Researcher: The target is a TfoX family protein from the PVC group: MAYDEALERRLRSIFSDRKDVEVKKMFVGLCFMISKHMYCGFVGDTLMVRVGPEQYAKCLAEKYAREIDFTGKALKGMVYVTVEGVAKDADLQKWVDRCTKFISSLDPRGSD

The starting minibinder is: SRARRLLRRIRRAFKRLRDTIENSDDEAGKREARRLYDEIERLTAETVAEGDPEYARAATAYFMNAFDLAEDVLFQ

A model of the two together, with the target as the first chain:
Amino acid sequence: MAYDEALERRLRSIFSDRKDVEVKKMFVGLCFMISKHMYCGFVGDTLMVRVGPEQYAKCLAEKYAREIDFTGKALKGMVYVTVEGVAKDADLQKWVDRCTKFISSLDPRGSD
Amino acid sequence: SRARRLLRRIRRAFKRLRDTIENSDDEAGKREARRLYDEIERLTAETVAEGDPEYARAATAYFMNAFDLAEDVLFQ
């Protein structure tokens, strides 16, 4: 199934001022790597966002968020967000901000 | 189903990959991490080939996480 090229363009636009972005195609998905950390991506037309274990329960409770592993064995810290959940640019930015919050907490090894 | 069994195998391999990377940085550990990463890739391909979109998405997500986890050890 084809990807959502519009979603790809919207994500690239959000990250356009960064120089450390890599995009990798993986099976039925597209993964955005930033400074070698997985940030977000999409699988089919569904956004996959890395929000971390502290934000996970709150994010998963939102209307358009779903578990990655639907068999009940969650990849804690990651949720799917449906197309409706990111239809507005403000909603997409909200999810990206949550990714940024988590990834920023992980980068103690990147200290100069 | 076969897709379900494949996904369970992916989950097990992923947990072992994480443990290996966290607990080993010698050459034996790197070889085991490579083996596990390659196994996850193969199982993901098999899972996608089964044709069930939900299993394909879950397997792809595990592979993306495996790639992220292994990036510094295997692909630097």

Modeller: All structures and effects here are predicted rather than measured, so real binding may differ.

Researcher: What happens with arginine in place of Glu41 in the binder's second helix, plus isoleucine in place of Met64 and tyrosine in place of Asp68 in its third?

Modeller: The modelled interaction gets much stronger, and this mutant becomes the current lead. The binder shifts, and Arg41 rests on target Phe27, which glutamate only grazed. Ile64 sits among the target's Met26, Cys31, Met38 and Met48. Tyr68 gives up aspartate's backbone hydrogen bond to target Met38 and salt bridge to Arg50, instead lying against both and Met78. This methionine-rich surface may reward nonpolar bulk, though no single change can take the credit.

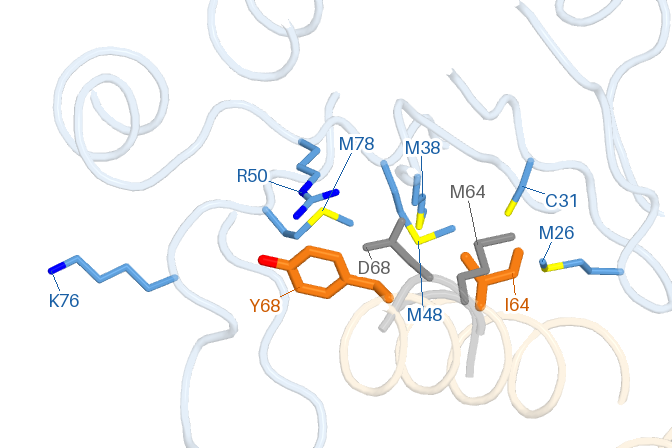
Isoleucine in place of Met64 and tyrosine in place of Asp68, with old side chains gray, new ones orange, and target residues including Met38, Met48 and Arg50 blue. These views use one predicted model apiece and draw its polar contacts as dashes; only those that persist from model to model count as bonds in the text.

Researcher: And arginine in place of each of Ala58, Ala61 and Tyr62, in the third helix?

Modeller: The predicted effect is positive, so all three join the current lead. Position 61 moves its contact from target Phe70 to Val43 and Tyr80, plausibly through arginine's longer reach. Arg62 stays against target Phe70 without tyrosine's backbone hydrogen bond, while Arg58 finds no lasting partner.

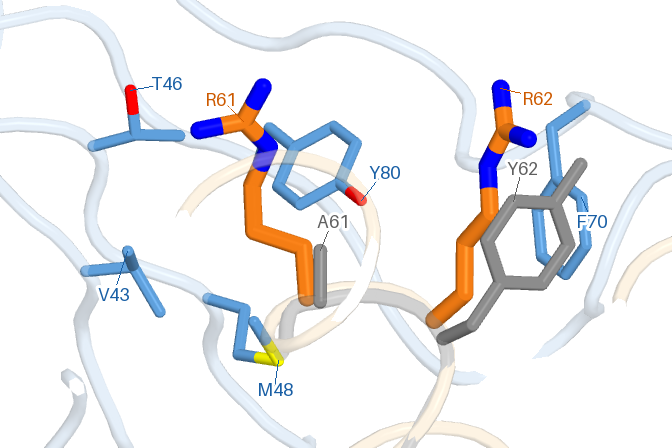
Arginine in place of Ala61 and Tyr62, with target Val43, Phe70 and Tyr80.

Researcher: What about tyrosine in place of Phe75, in the binder's tail?

Modeller: The modelled interaction is essentially unchanged, and the current lead keeps phenylalanine. Either ring meets target Lys36. Tyrosine adds target Met33 but loses a backbone hydrogen bond to Arg109, perhaps an even trade.

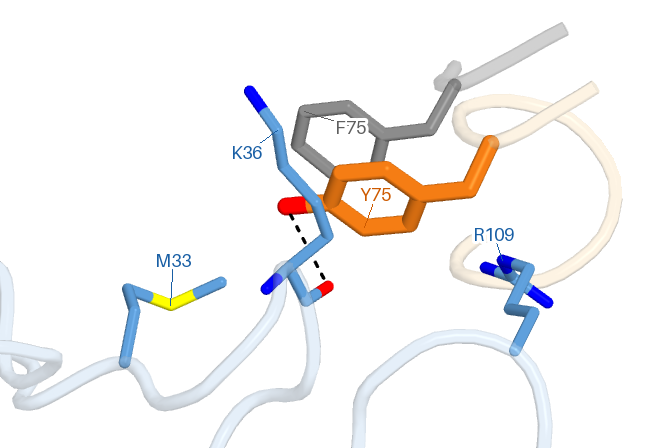
Tyrosine in place of Phe75, with target Met33, Lys36 and Arg109.

Researcher: Phenylalanine in place of Glu71, late in the third helix?

Modeller: That weakens the modelled interaction. Glutamate hydrogen-bonds to the target's His37 and Met38 backbone and pairs with its Arg50. The ring touches target Met33 and Lys36 instead, which apparently cannot make up for those polar links.

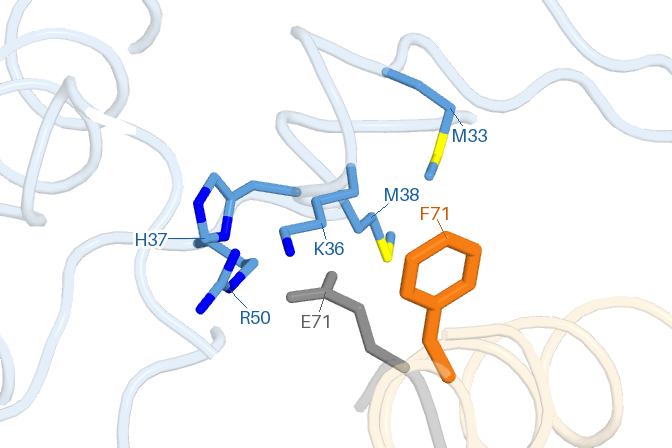
Phenylalanine in place of Glu71, with target Met33, His37 and Arg50.

Researcher: How about glutamate in place of Lys15 and leucine in place of Arg18, in the first helix, with aspartate in place of Glu71?

Modeller: Their predicted effect is negative. Position 15 still touches target Thr71, but Leu18 loses the hydrogen bonds to that residue and the target's Lys73 backbone. Asp71 keeps target His37 and Arg50, yet seems too short for the Met38 backbone. Either loss could matter.

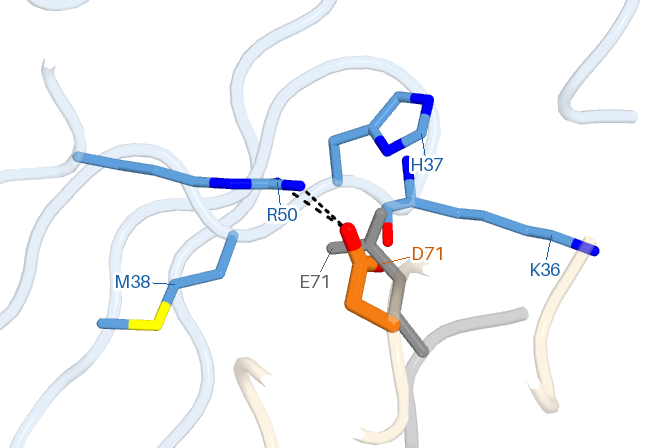
Aspartate in place of Glu71, with target His37, Met38 and Arg50.

Researcher: Glutamine in place of Arg11, serine in place of Asn65 and leucine in place of Glu71?

Modeller: The modelled interaction becomes far weaker. Gln11, in the first helix, lets go of target Thr71, and position 65 switches from target Leu75 to Phe70. Leu71 touches target Met38 but makes none of glutamate's polar bonds, probably part of the cost.

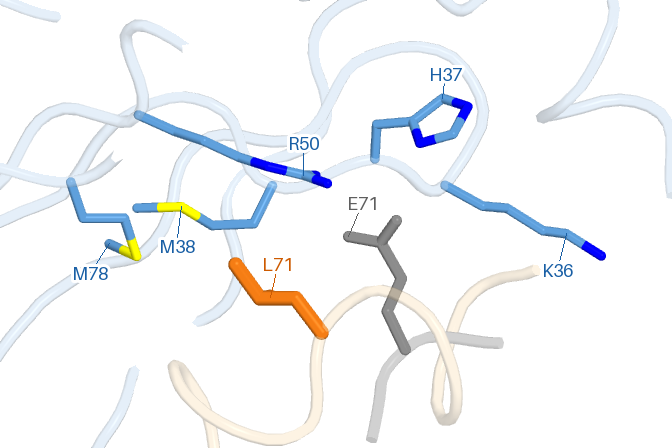
Leucine in place of Glu71, with target His37, Met38 and Arg50.

Researcher: What does valine in place of Ile64 do alone?

Modeller: It has a negative predicted effect. Both residues touch the target's Met26, Cys31, Met38 and Met48, so the contacts do not explain it. Valine, a carbon smaller, may fill the space less snugly.

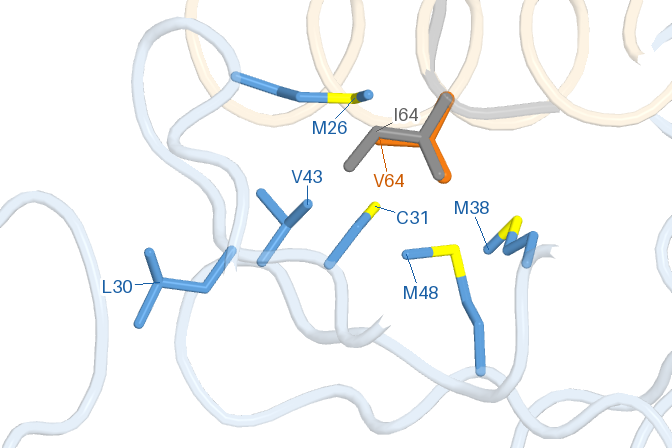
Valine in place of Ile64, with target Met26, Cys31, Met38 and Met48.

Researcher: Threonine in place of Asn65, lysine in place of Glu71 and valine in place of Phe75?

Modeller: Together they make the modelled interaction weaker. Lys71 reverses the charge that suited target Arg50 and touches only Lys36. Val75 loses hold of target Lys36 and Arg109, while Thr65 exchanges target Leu75 for Phe70.

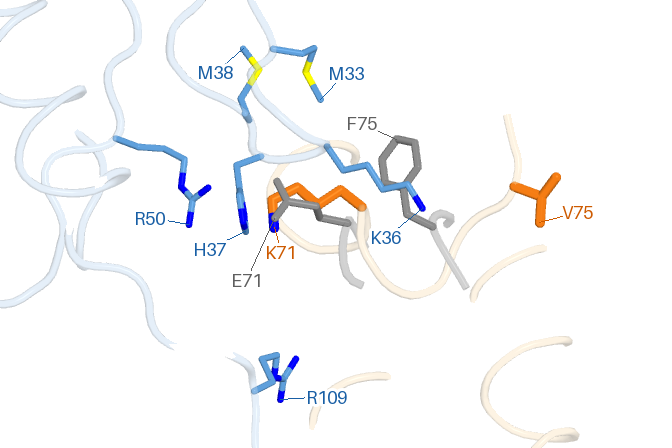
Lysine in place of Glu71 and valine in place of Phe75, with target Lys36, Arg50 and Arg109.

Researcher: Within the third helix, what about glutamine in place of Asn65, valine in place of Phe67 and leucine in place of Tyr68?

Modeller: The predicted effect is strongly negative, although Gln65 gains a hydrogen bond to target Tyr80. Phe67 spans the target's Lys24, Met26 and Met33, whereas valine meets only Met38, and Leu68 loses target Leu75. Removing both rings probably leaves this surface poorly covered.

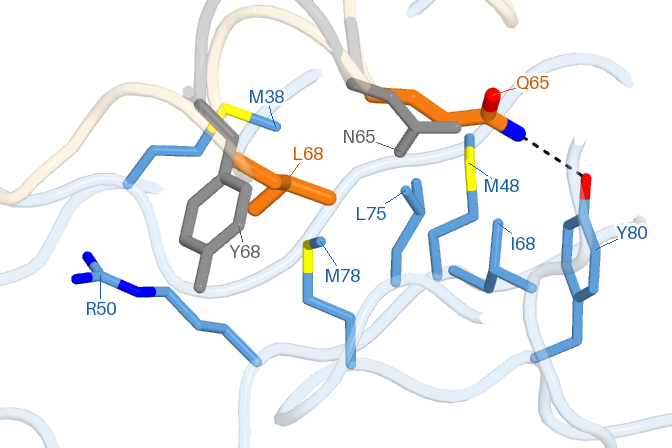
Leucine in place of Tyr68 and glutamine in place of Asn65, with target Met38, Leu75 and Tyr80.

Researcher: Valine in place of Ala56, tyrosine in place of Phe63 and leucine in place of Ile64, on that same helix?

Modeller: The modelled interaction is much weaker, and the binder cannot be placed reliably. In the current lead, Ala56 touches target Val28, Phe63 covers target Met26 and Phe27, and Ile64 occupies the methionine cluster. These nonpolar sites may be sensitive to shape, but the responsible change is unclear.

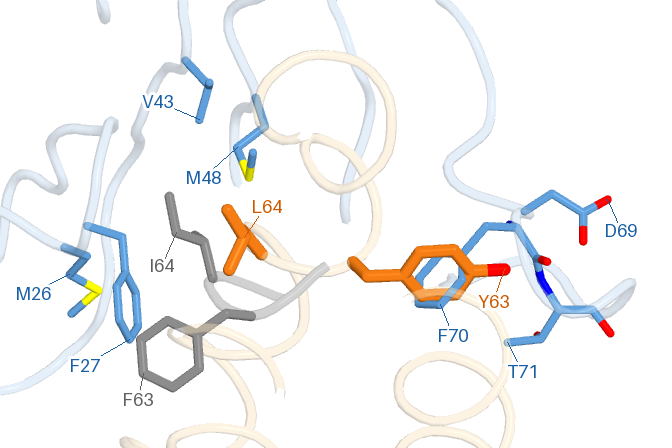
Leucine in place of Ile64 and tyrosine in place of Phe63, overlaid on the current lead's pose, with target Met26, Phe27 and Met48.

Researcher: Asparagine in place of Arg11, with glutamate in place of both Arg62 and Gln76?

Modeller: A negative effect is predicted. Asn11 only brushes target Thr71, Glu62 still meets target Phe70, and the binder's terminal residue stays unengaged. Shorter reach at 11 or the more negative charge might contribute.

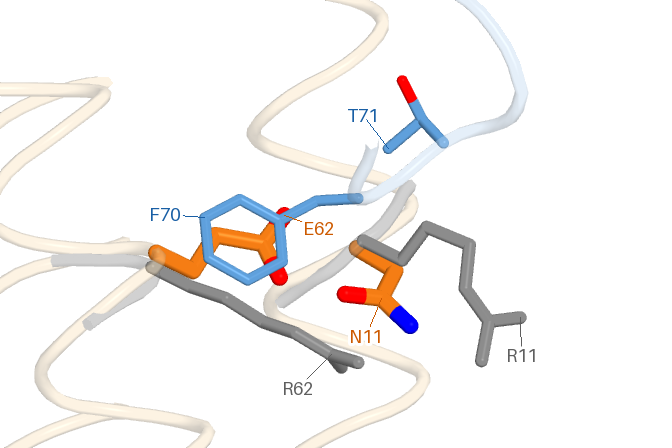
Asparagine in place of Arg11 and glutamate in place of Arg62, with target Phe70 and Thr71.

Researcher: Leucine in place of Ala45, phenylalanine in place of Arg62 and alanine in place of Glu71?

Modeller: This mutant's modelled interaction is far weaker, with no dependable pose. Alanine cannot supply Glu71's polar bonds, and leucine might crowd target Phe27, which Ala45 touches from the second helix. Whether Phe62 keeps arginine's contact with target Phe70 is unknown.

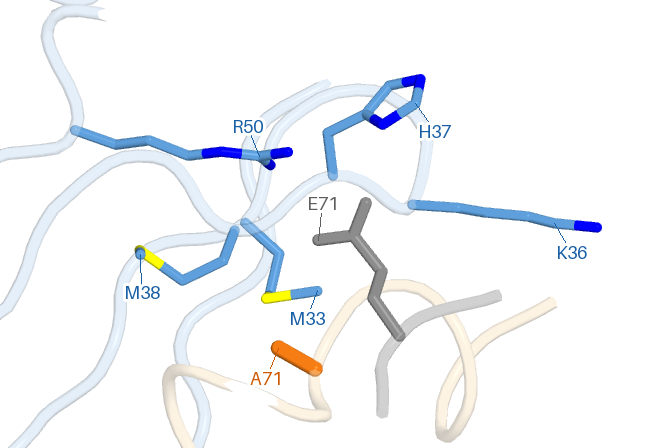
Alanine in place of Glu71, with target His37, Met38 and Arg50.

Researcher: Lysine in place of Arg18, arginine in place of Ile64 and tyrosine in place of Phe75?

Modeller: The predicted effect is sharply negative, again without a trustworthy arrangement. Tyr75 is neutral alone, so I suspect the charge that Arg64 brings to the target's methionine cluster. Lys18 might also disturb the hydrogen bonds to target Thr71 and Lys73.

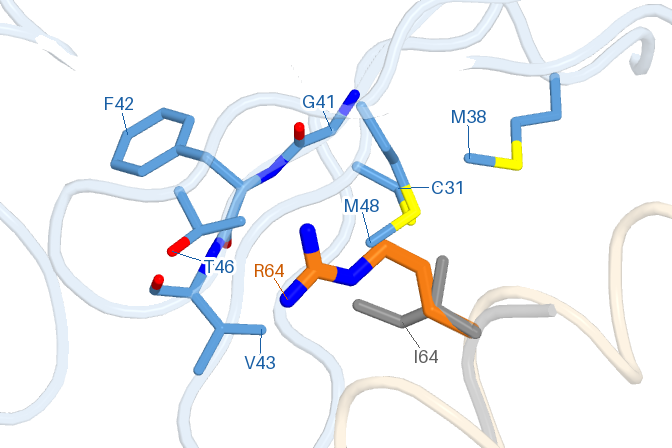
Arginine in place of Ile64, overlaid on the current lead's pose, with target Cys31, Met38 and Met48.

Researcher: And glutamine in place of Arg18 by itself?

Modeller: The modelled interaction gets stronger, making this the current lead. Glutamine preserves the hydrogen bonds to the target's Thr71 and Lys73 backbone while removing a positive charge beside that lysine. Binder Asp19 also gains a salt bridge to it. Relief of repulsion is the likely reason.

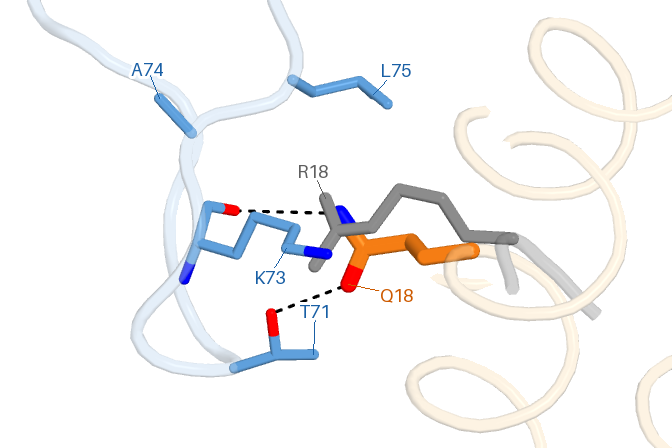
Glutamine in place of Arg18, with target Thr71 and Lys73.

Researcher: Isoleucine in place of Arg62?

Modeller: Here the predicted effect is negative. Isoleucine still touches target Phe70, but binder Arg11 and Phe14 lose their packing against target Thr71, and Arg61 leaves target Thr46. Other contacts form, so the cause is uncertain.

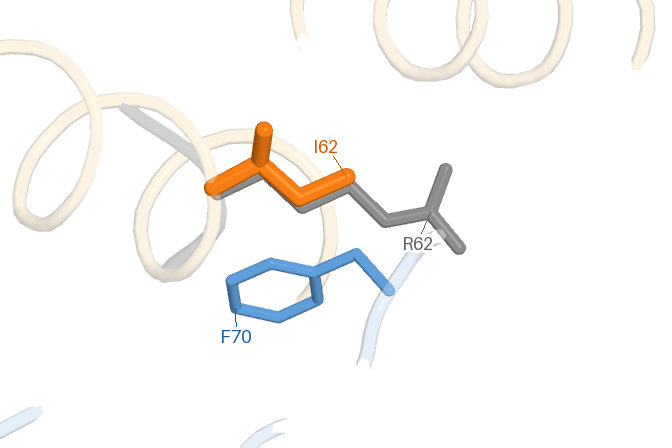
Isoleucine in place of Arg62, with target Phe70.

Researcher: What about leucine in place of each of Arg61, Arg62 and Asn65?

Modeller: The modelled interaction gets weaker. All three leucines gather on target Phe70, while binder Arg11 and Phe14 stop packing against it. Position 61 leaves target Val43 and Thr46, and position 65 loses its hydrogen bond to target Tyr80. The added nonpolar contacts seem to displace more useful ones.

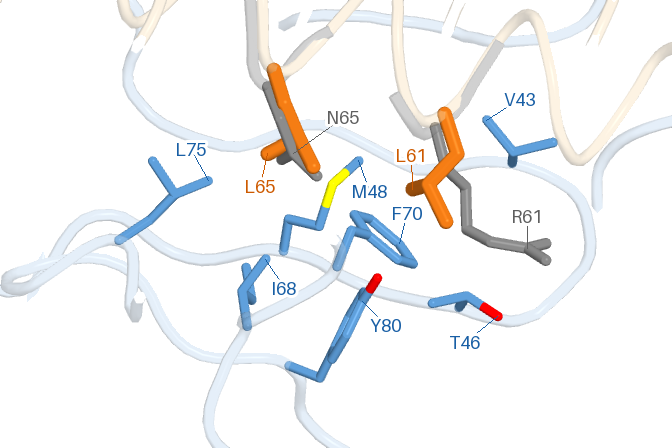
Leucine in place of Asn65 and Arg61, with target Met48, Phe70 and Tyr80.

Researcher: Which design comes out best overall?

Modeller: The one carrying Gln18, Arg41, Arg58, Arg61, Arg62, Ile64 and Tyr68. Its interface is confidently predicted, and its modelled interaction is much stronger than at the start.

Its sequence is: SRARRLLRRIRRAFKRLQDTIENSDDEAGKREARRLYDEIRRLTAETVAEGDPEYARRATRRFINAFYLAEDVLFQ

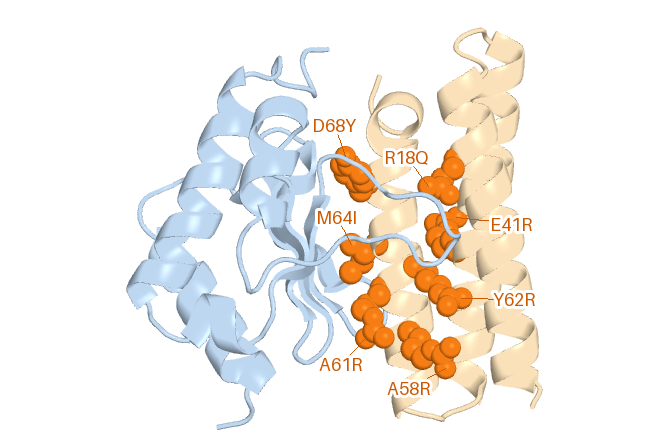
The whole final complex, with the target pale blue, the binder pale orange and side chains that differ from the start as orange spheres.

Researcher: So what does this target want from a binder?

Modeller: The predictions favor a nonpolar center against the target's methionine-rich strands: isoleucine at binder position 64, flanked by rings at 63, 67 and 68, although evidence for those rings comes from combined changes. Second-helix residues 41, 44, 45 and 48 surround target Phe27.

Around that center, they favor specific polar partners. Binder Glu71 links the target's His37, Met38 backbone and Arg50, neutral Gln18 hydrogen-bonds to its Thr71 and Lys73, and Asn65 reaches its Tyr80. Arginine is preferred to isoleucine at 62, with less direct support for arginines at 11 and 61.

They argue against shrinking Ile64, giving up Glu71's polar bonds, keeping a positive charge at 18 or crowding target Phe70 with aliphatic side chains, and probably against putting a charge in the methionine cluster.